# Shaping a nanobody's interface with FliJ

The target is the flagellar export protein FliJ from Alphaproteobacteria.

Target sequence: MAHSMDKSVQKTRFAISELQKRISVLEATREDLERQIRKLNDSVPEDQVDPNAQKEGYVAYGSYANSVITRKANIRRSLDDITEQTQTLSADLRIALDALDSFERVRARRLAAKAEKAMQRRIG

Starting nanobody, numbered sequentially along the chain: QLQLVESGGGLVQAGGSMRLSCAASGSIANSGMGWHRQAPGKQRELVAAIGLAIAIDDDSVKGRFTISRDNTKNTVYLQMNSLKVEDTAVYYCARKRKPPSSPDYWGQGTQVTVSS

Here is the predicted structure of the unmutated complex.
Amino acid sequence: MAHSMDKSVQKTRFAISELQKRISVLEATREDLERQIRKLNDSVPEDQVDPNAQKEGYVAYGSYANSVITRKANIRRSLDDITEQTQTLSADLRIALDALDSFERVRARRLAAKAEKAMQRRIG
Amino acid sequence: QLQLVESGGGLVQAGGSMRLSCAASGSIANSGMGWHRQAPGKQRELVAAIGLAIAIDDDSVKGRFTISRDNTKNTVYLQMNSLKVEDTAVYYCARKRKPPSSPDYWGQGTQVTVSS
């Protein structure tokens, strides 16, 4: 008897491991970007301050606020992309887990059939 | 309700190649899809499955079969190379149920016969 593990089972287990690793990386990246959003939220001293309220310093303050708004928007876009990628990988992980179960059942049936034929030859 | 129609089967000599198609009546872009086969006197078996970014095949086809999809045409393909007599079967296209894993839609099947 050679090996106990089928090649399709081995390939599927490898695919599962790779998917899990990629999901873990995306989750770590999400955490980092969420930290950056929190830092940007903390850097605006008055939430929703109207930049027209003060003539003096208005241009400089408005530029800073617009810069923060732009950076937050870019980070949120990246978070949306990460969410979409994570959903895709999670769906594929489920498909790989289901395929693993199916291939294990096929392998078990093949082994049982071989054992049945070997028994019949010993008796005959 | 989703309808799946297989095509491309027929008779082929051993060592030959064949491409099966599965046309879906609706979007499959967010669905896992699979090809199964049933040989005479055997149970229906998964041959290959395709997710959104991955493809997996059974060891019985040993990398000779390639599953692919074209979501703009709502079509799934099975490219079969180096065909063997033991590949003779009715081939079914199926959509994988999101949870649980059992397929929830099946095609009518297409016969593939490999002659020696």

Every structure and binding outcome here is a computational prediction, not a measurement.

## The CDR2 edge and CDR3

What is the predicted binding consequence of p.Ile54Glu in the starting nanobody, our first template?

Decline. In CDR2, binder Ile54 rests against target Asp92 and hydrogen-bonds to it through the backbone. With glutamate, the nanobody has no reliable placement, plausibly because two negative charges would meet. The template stays.

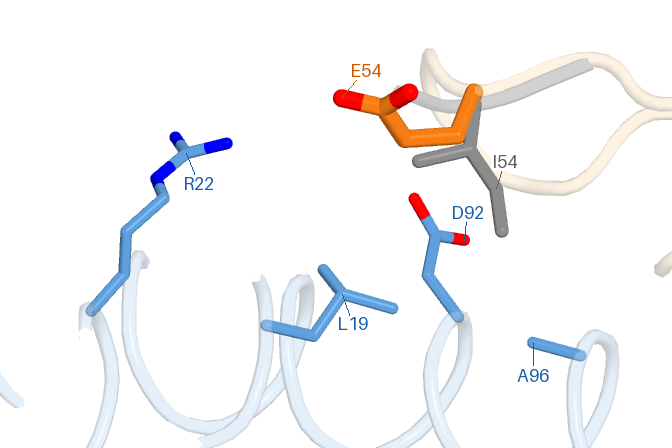
The p.Ile54Glu variant overlaid on the template's pose, with the old side chain gray, the new one orange, and target Leu19, Arg22, Asp92 and Ala96 blue. Throughout, dashed lines are the polar contacts of just the one model drawn; the description keeps to bonds found in a majority of the models.

Should a variant with p.Ala53Gly and p.Ser101Thr bind worse than the template?

No, it is predicted to bind better, and becomes the template. Binder residue 53 keeps its backbone hydrogen bond to target Asp92. In CDR3, Thr101 only grazes target Asp98, which serine hydrogen-bonded. Binder Glu45 gains a salt bridge to target Arg110, which may help, but neither change can be credited alone.

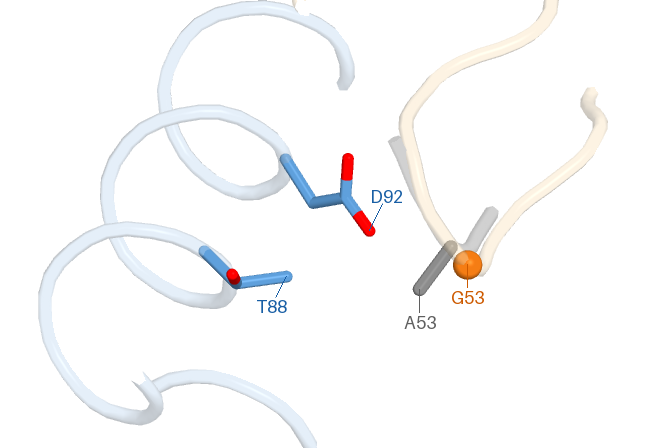
The p.Ala53Gly change beside target Thr88 and Asp92.

True or false: a variant with p.Ala49Val and p.Ile54Arg should bind about as well as the template?

False; predicted binding is far worse. In the template, binder Ala49 brushes target Ile95 and binder Ile54 lies against target Asp92. The variant cannot be placed with confidence. Either larger side chain could crowd the helix, and neither is kept.

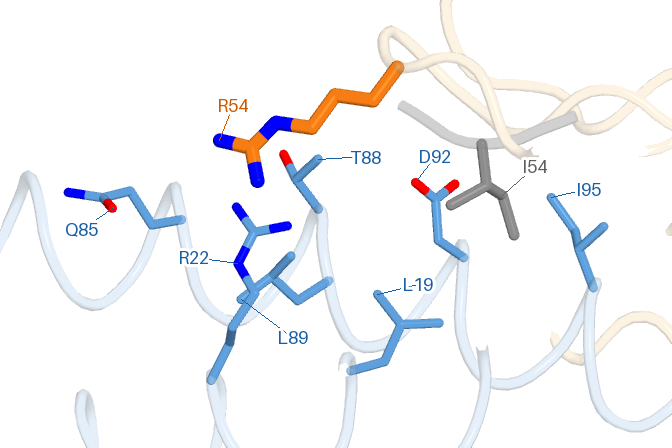
The p.Ile54Arg change overlaid on the template's pose, near target Leu19, Arg22, Leu89 and Asp92.

What verdict describes the expected effect of p.Leu52His on binding?

None. Like leucine, binder His52 leans on target Thr88 and makes a backbone hydrogen bond to target Asp92. It adds another hydrogen bond to that aspartate without evident benefit, perhaps because water is an equally good partner. The template keeps leucine.

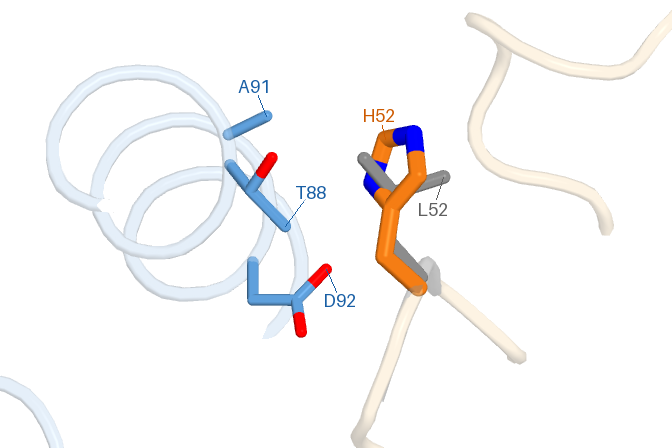
The p.Leu52His change with target Thr88, Ala91 and Asp92.

Would p.Leu52Phe together with p.Ile54Tyr be expected to weaken binding?

Yes, greatly, so the template stands. Binder Leu52 and Ile54 sit against target Thr88 and Asp92 respectively, whereas the aromatic pair yields no trustworthy arrangement. Since position 52 accepts histidine's ring, tyrosine is the likelier misfit, though this variant cannot separate them.

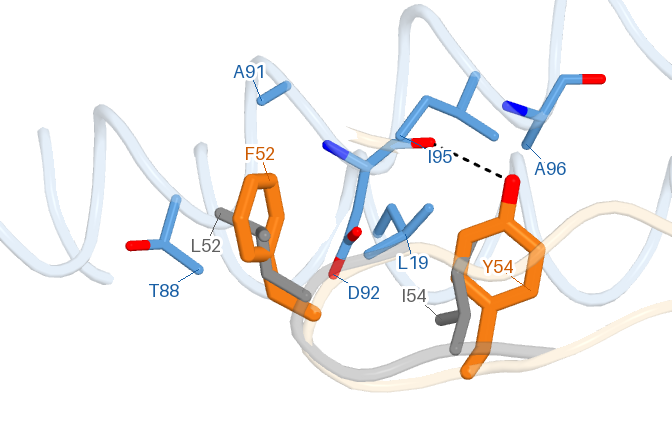
The p.Leu52Phe and p.Ile54Tyr changes among target Leu19, Thr88, Asp92 and Ile95.

## Along the helix from target Thr88 to Phe103

The p.Ile56Thr variant and the template should bind about equally: true or false?

False; the variant is computed to bind far worse and is dropped. Binder Ile56 nestles among target Thr12, Ala96, Ala99 and Phe103, a largely nonpolar patch. With the smaller, more polar threonine, no convincing complex emerges, suggesting that this patch needs hydrophobic cover.

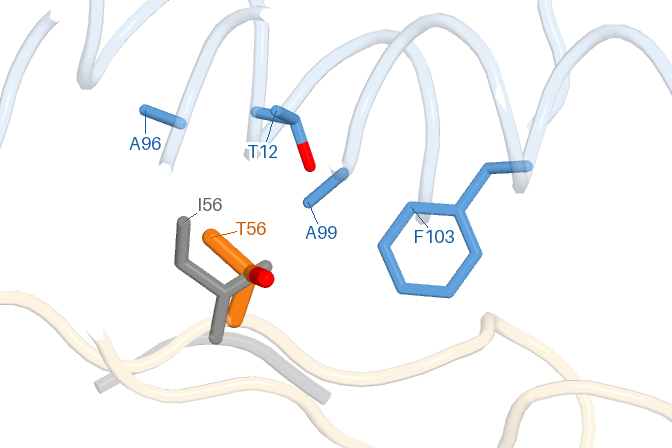
The p.Ile56Thr change with target Thr12, Ala96, Ala99 and Phe103.

What do p.Gly53Lys and p.Pro99Thr together mean for predicted binding?

Improvement. Binder Lys53 keeps the backbone bond to target Asp92 and adds contact with target Thr88. In CDR3, Pro99 skimmed target Arg94, while Thr99 has no steady partner. Salt bridges appear from binder Asp59 to target Lys11 and binder Arg97 to target Asp98, although binder Lys62 also nears the like-charged target Lys11. The gains may outweigh that repulsion. Both changes enter the template, their separate contributions unknown.

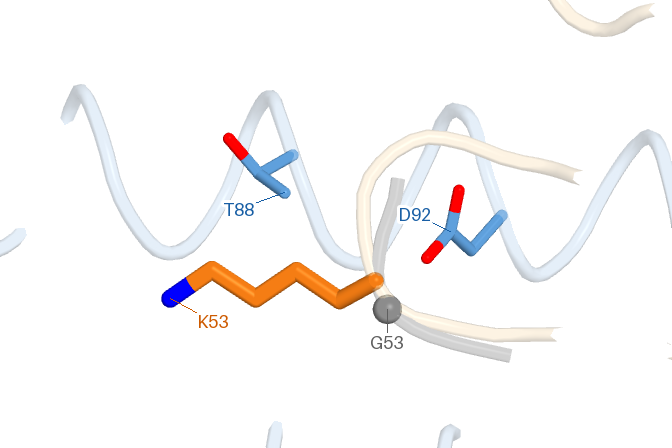
The p.Gly53Lys change beside target Thr88 and Asp92.

In deciding what to keep, should we expect weaker binding from p.Leu52Ile with p.Ile56Asn?

Yes, far weaker in the prediction, so neither is kept. Binder Leu52 meets target Thr88, and binder Ile56 covers target Ala96, Ala99 and Phe103, but the variant's position is uncertain. Polar asparagine is the likelier cause, given threonine's result at position 56.

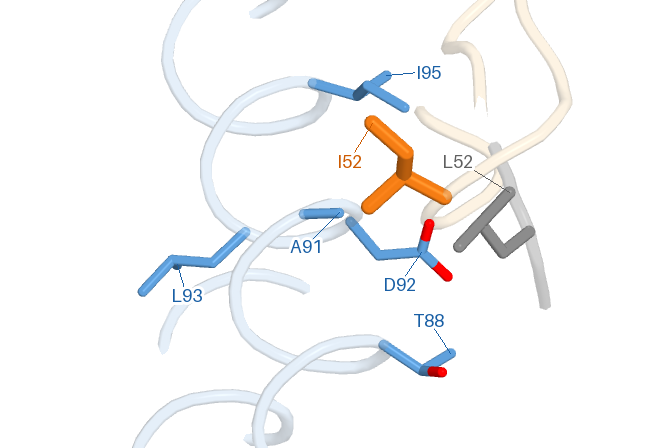
The p.Leu52Ile change overlaid on the template's pose, near target Thr88, Ala91, Asp92 and Ile95.

Is it true that p.Ile54Ala with p.Ile56Arg leaves predicted binding about level?

No; it falls sharply, and the template stays. Binder Ile54 contacts target Leu19 and Asp92, while binder Ile56 covers the nonpolar patch. Replacing both leaves no dependable binding arrangement. Alanine probably gives up packing, and arginine would bring charge onto a hydrophobic surface.

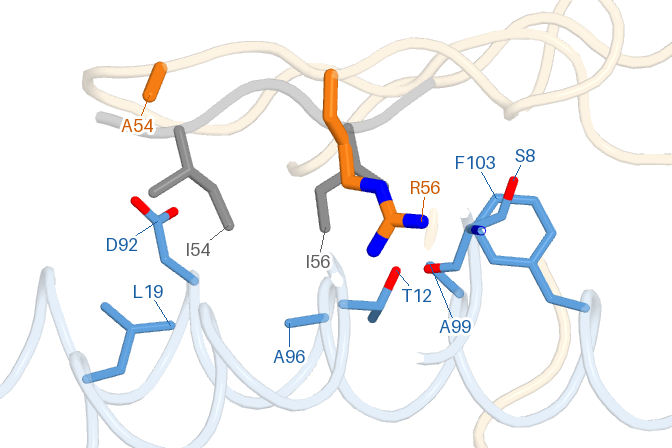
The p.Ile54Ala and p.Ile56Arg changes overlaid on the template's pose, with target Thr12, Leu19, Asp92, Ala99 and Phe103.

Which verdict sums up the modelled effect of p.Asp57Tyr on binding?

Improvement. Binder Asp57 lightly touches target Ser8, Lys11 and Phe103, and tyrosine only brushes the serine and phenylalanine. Binder Pro100 also loses its contact with target Arg94. These contacts do not explain the gain. Tyr57 joins the template.

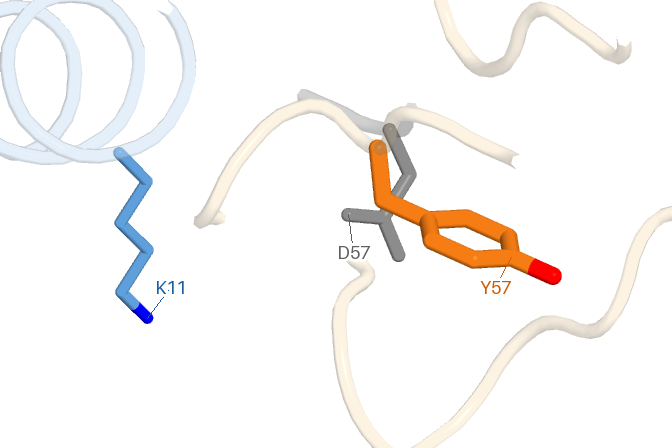
The p.Asp57Tyr change near target Lys11.

Should the p.Ile56His variant bind less well than this template?

Yes, it is predicted to, and isoleucine stays. Binder His56 still covers target Ala96, Ala99 and Phe103 but loses target Thr12. Elsewhere, salt bridges form with target Arg109 and Arg110, while links to target Ser8 and Lys11 disappear. A flat, polar ring seems to suit the patch less well than isoleucine's branched hydrocarbon.

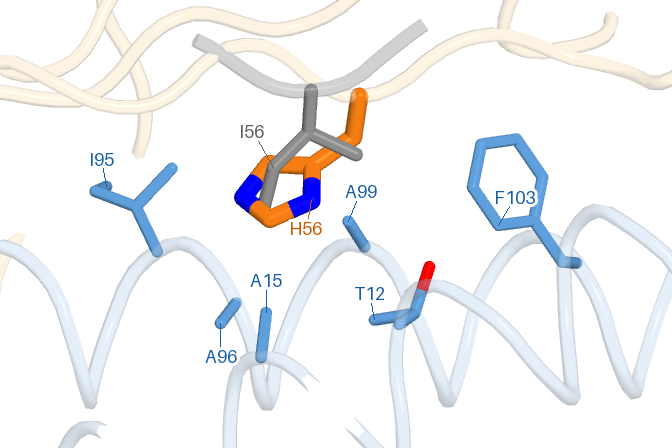
The p.Ile56His change among target Thr12, Ala96, Ala99 and Phe103.

## The loops facing target Asp92 and Asp98

True or false: p.Leu52Glu with p.Arg97Tyr should roughly match the template?

False; modelled binding is worse, and both are set aside. Binder Glu52 retains leucine's contacts with target Thr88 and Asp92. Binder Arg97 only grazes target Asp98 in this template, while Tyr97 lies against and hydrogen-bonds to target Arg94. However, binder Lys96 loses contact with target Ile95, and binder Lys98 its backbone bond to target Arg94. Those losses, or a more negative binder facing the target's aspartates, may be responsible.

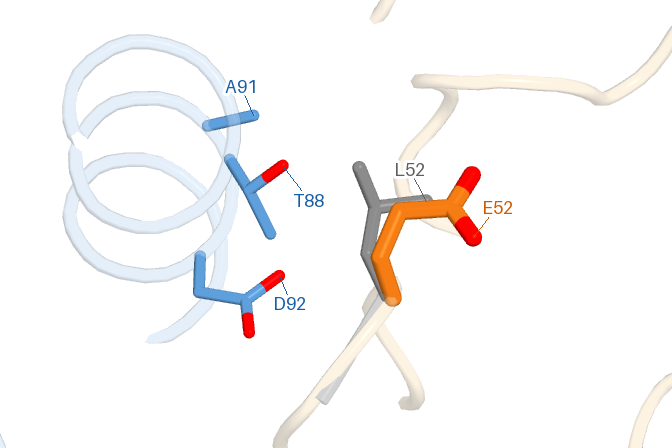
The p.Leu52Glu change with target Thr88, Ala91 and Asp92.

Briefly, what is predicted for binding when p.Ile54His accompanies p.Arg97Asn?

Steep decline. Binder His54 hydrogen-bonds to target Arg22 and Asp92 but lacks isoleucine's contact with target Leu19, and binder Asn97 loses arginine's light touch on target Asp98. The nanobody shifts, separating its Ile56 from target Phe103. New hydrogen bonds apparently cannot repay the disturbed packing, and the template stands.

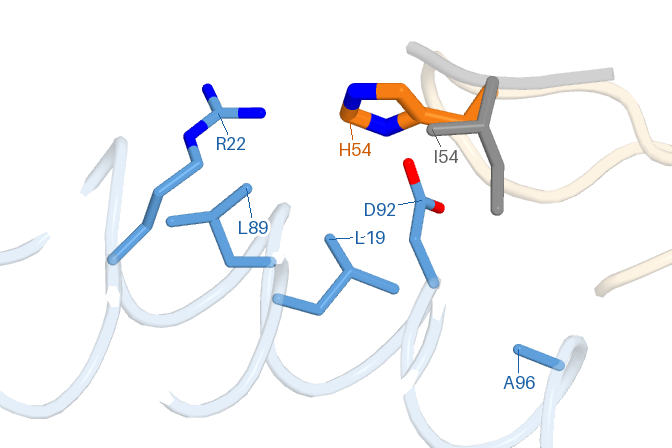
The p.Ile54His change among target Leu19, Arg22, Leu89, Asp92 and Ala96.

Would a variant carrying p.Ala55Thr and p.Asp104Tyr be expected to bind worse?

No, the prediction is about the same, and neither is adopted. Binder position 55 has no lasting target contact either way. In CDR3, Tyr104 reaches target Asp98 for packing and a hydrogen bond that aspartate lacked. Losing the salt bridge from binder Glu45 to target Arg110, and binder Lys96's contact with target Ile95, may offset this.

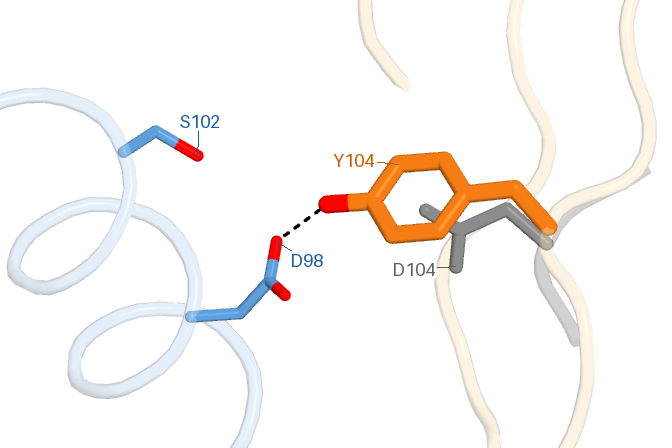
The p.Asp104Tyr change beside target Asp98 and Ser102.

Does the claim that p.Gly51Arg leaves predicted binding about unchanged hold?

No; it becomes far worse, so glycine stays. Binder Gly51 lies just within reach of target Asp92 and Ile95, and with arginine the complex cannot be modelled confidently. Although the nearby aspartate offers an opposite charge, there is probably too little room for such a long side chain.

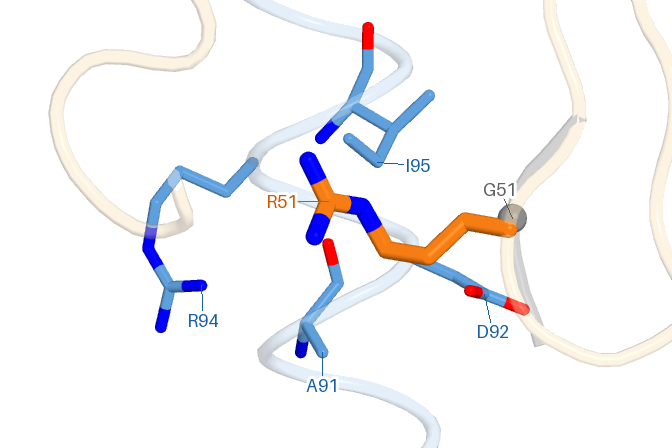
The p.Gly51Arg variant overlaid on the template's pose, with target Ala91, Asp92, Arg94 and Ile95.

What is the computed binding effect of p.Lys53Thr with p.Tyr57Leu?

None. Binder Thr53 keeps the backbone bond to target Asp92 and trades lysine's contact with target Thr88 for another hydrogen bond to the aspartate, while binder Ile54 loses its own. Binder Leu57, like tyrosine, only skims target Phe103. The exchanges may balance out, and the template stays.

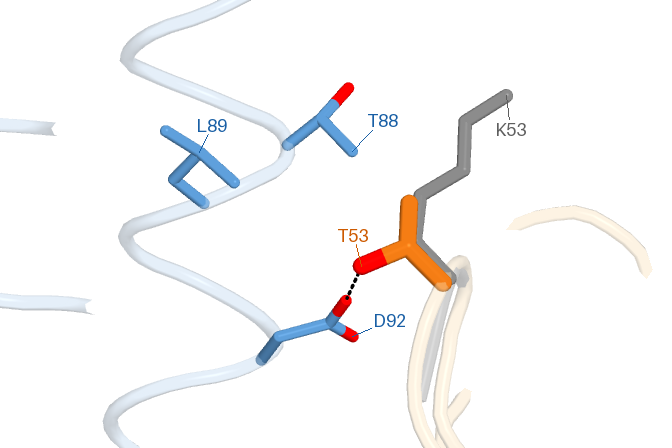
The p.Lys53Thr change with target Thr88, Leu89 and Asp92.

## The whole interface

The best design carries p.Ala53Lys, p.Asp57Tyr, p.Pro99Thr and p.Ser101Thr relative to the start. It is predicted to bind far better, with a confidently modelled interface.

Its sequence: QLQLVESGGGLVQAGGSMRLSCAASGSIANSGMGWHRQAPGKQRELVAAIGLKIAIYDDSVKGRFTISRDNTKNTVYLQMNSLKVEDTAVYYCARKRKTPTSPDYWGQGTQVTVSS

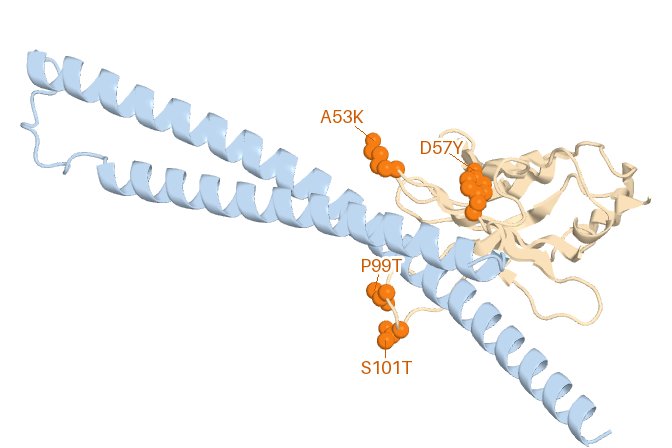
The final complex, with FliJ pale blue, the nanobody pale orange and the side chains that differ from the start as orange spheres.

What does FliJ want from a binder?

The predictions favor two isoleucines in CDR2: Ile54 against target Leu19 and Asp92, and Ile56 over target Thr12, Ala96, Ala99 and Phe103. The backbone of binder residues 52 to 54 hydrogen-bonds to target Asp92. Other binder positions allow more choice: leucine or histidine serves at 52, and threonine with leucine at 53 and 57 roughly matches lysine with tyrosine.

The framework, never varied here, extends the modelled interface. Binder Leu46 covers target Ala99, Ser102 and Phe103, while binder Gln43, Glu45 and Asp59 meet the basic target residues Arg109, Arg110 and Lys11 respectively. In CDR3, Lys96 and Lys98 contact target Ile95 and Arg94.

The predictions disfavor polar or charged replacements at binder positions 54 and 56, and arginine in place of Gly51. They favor keeping hydrophobic packing intact over trading it for extra hydrogen bonds.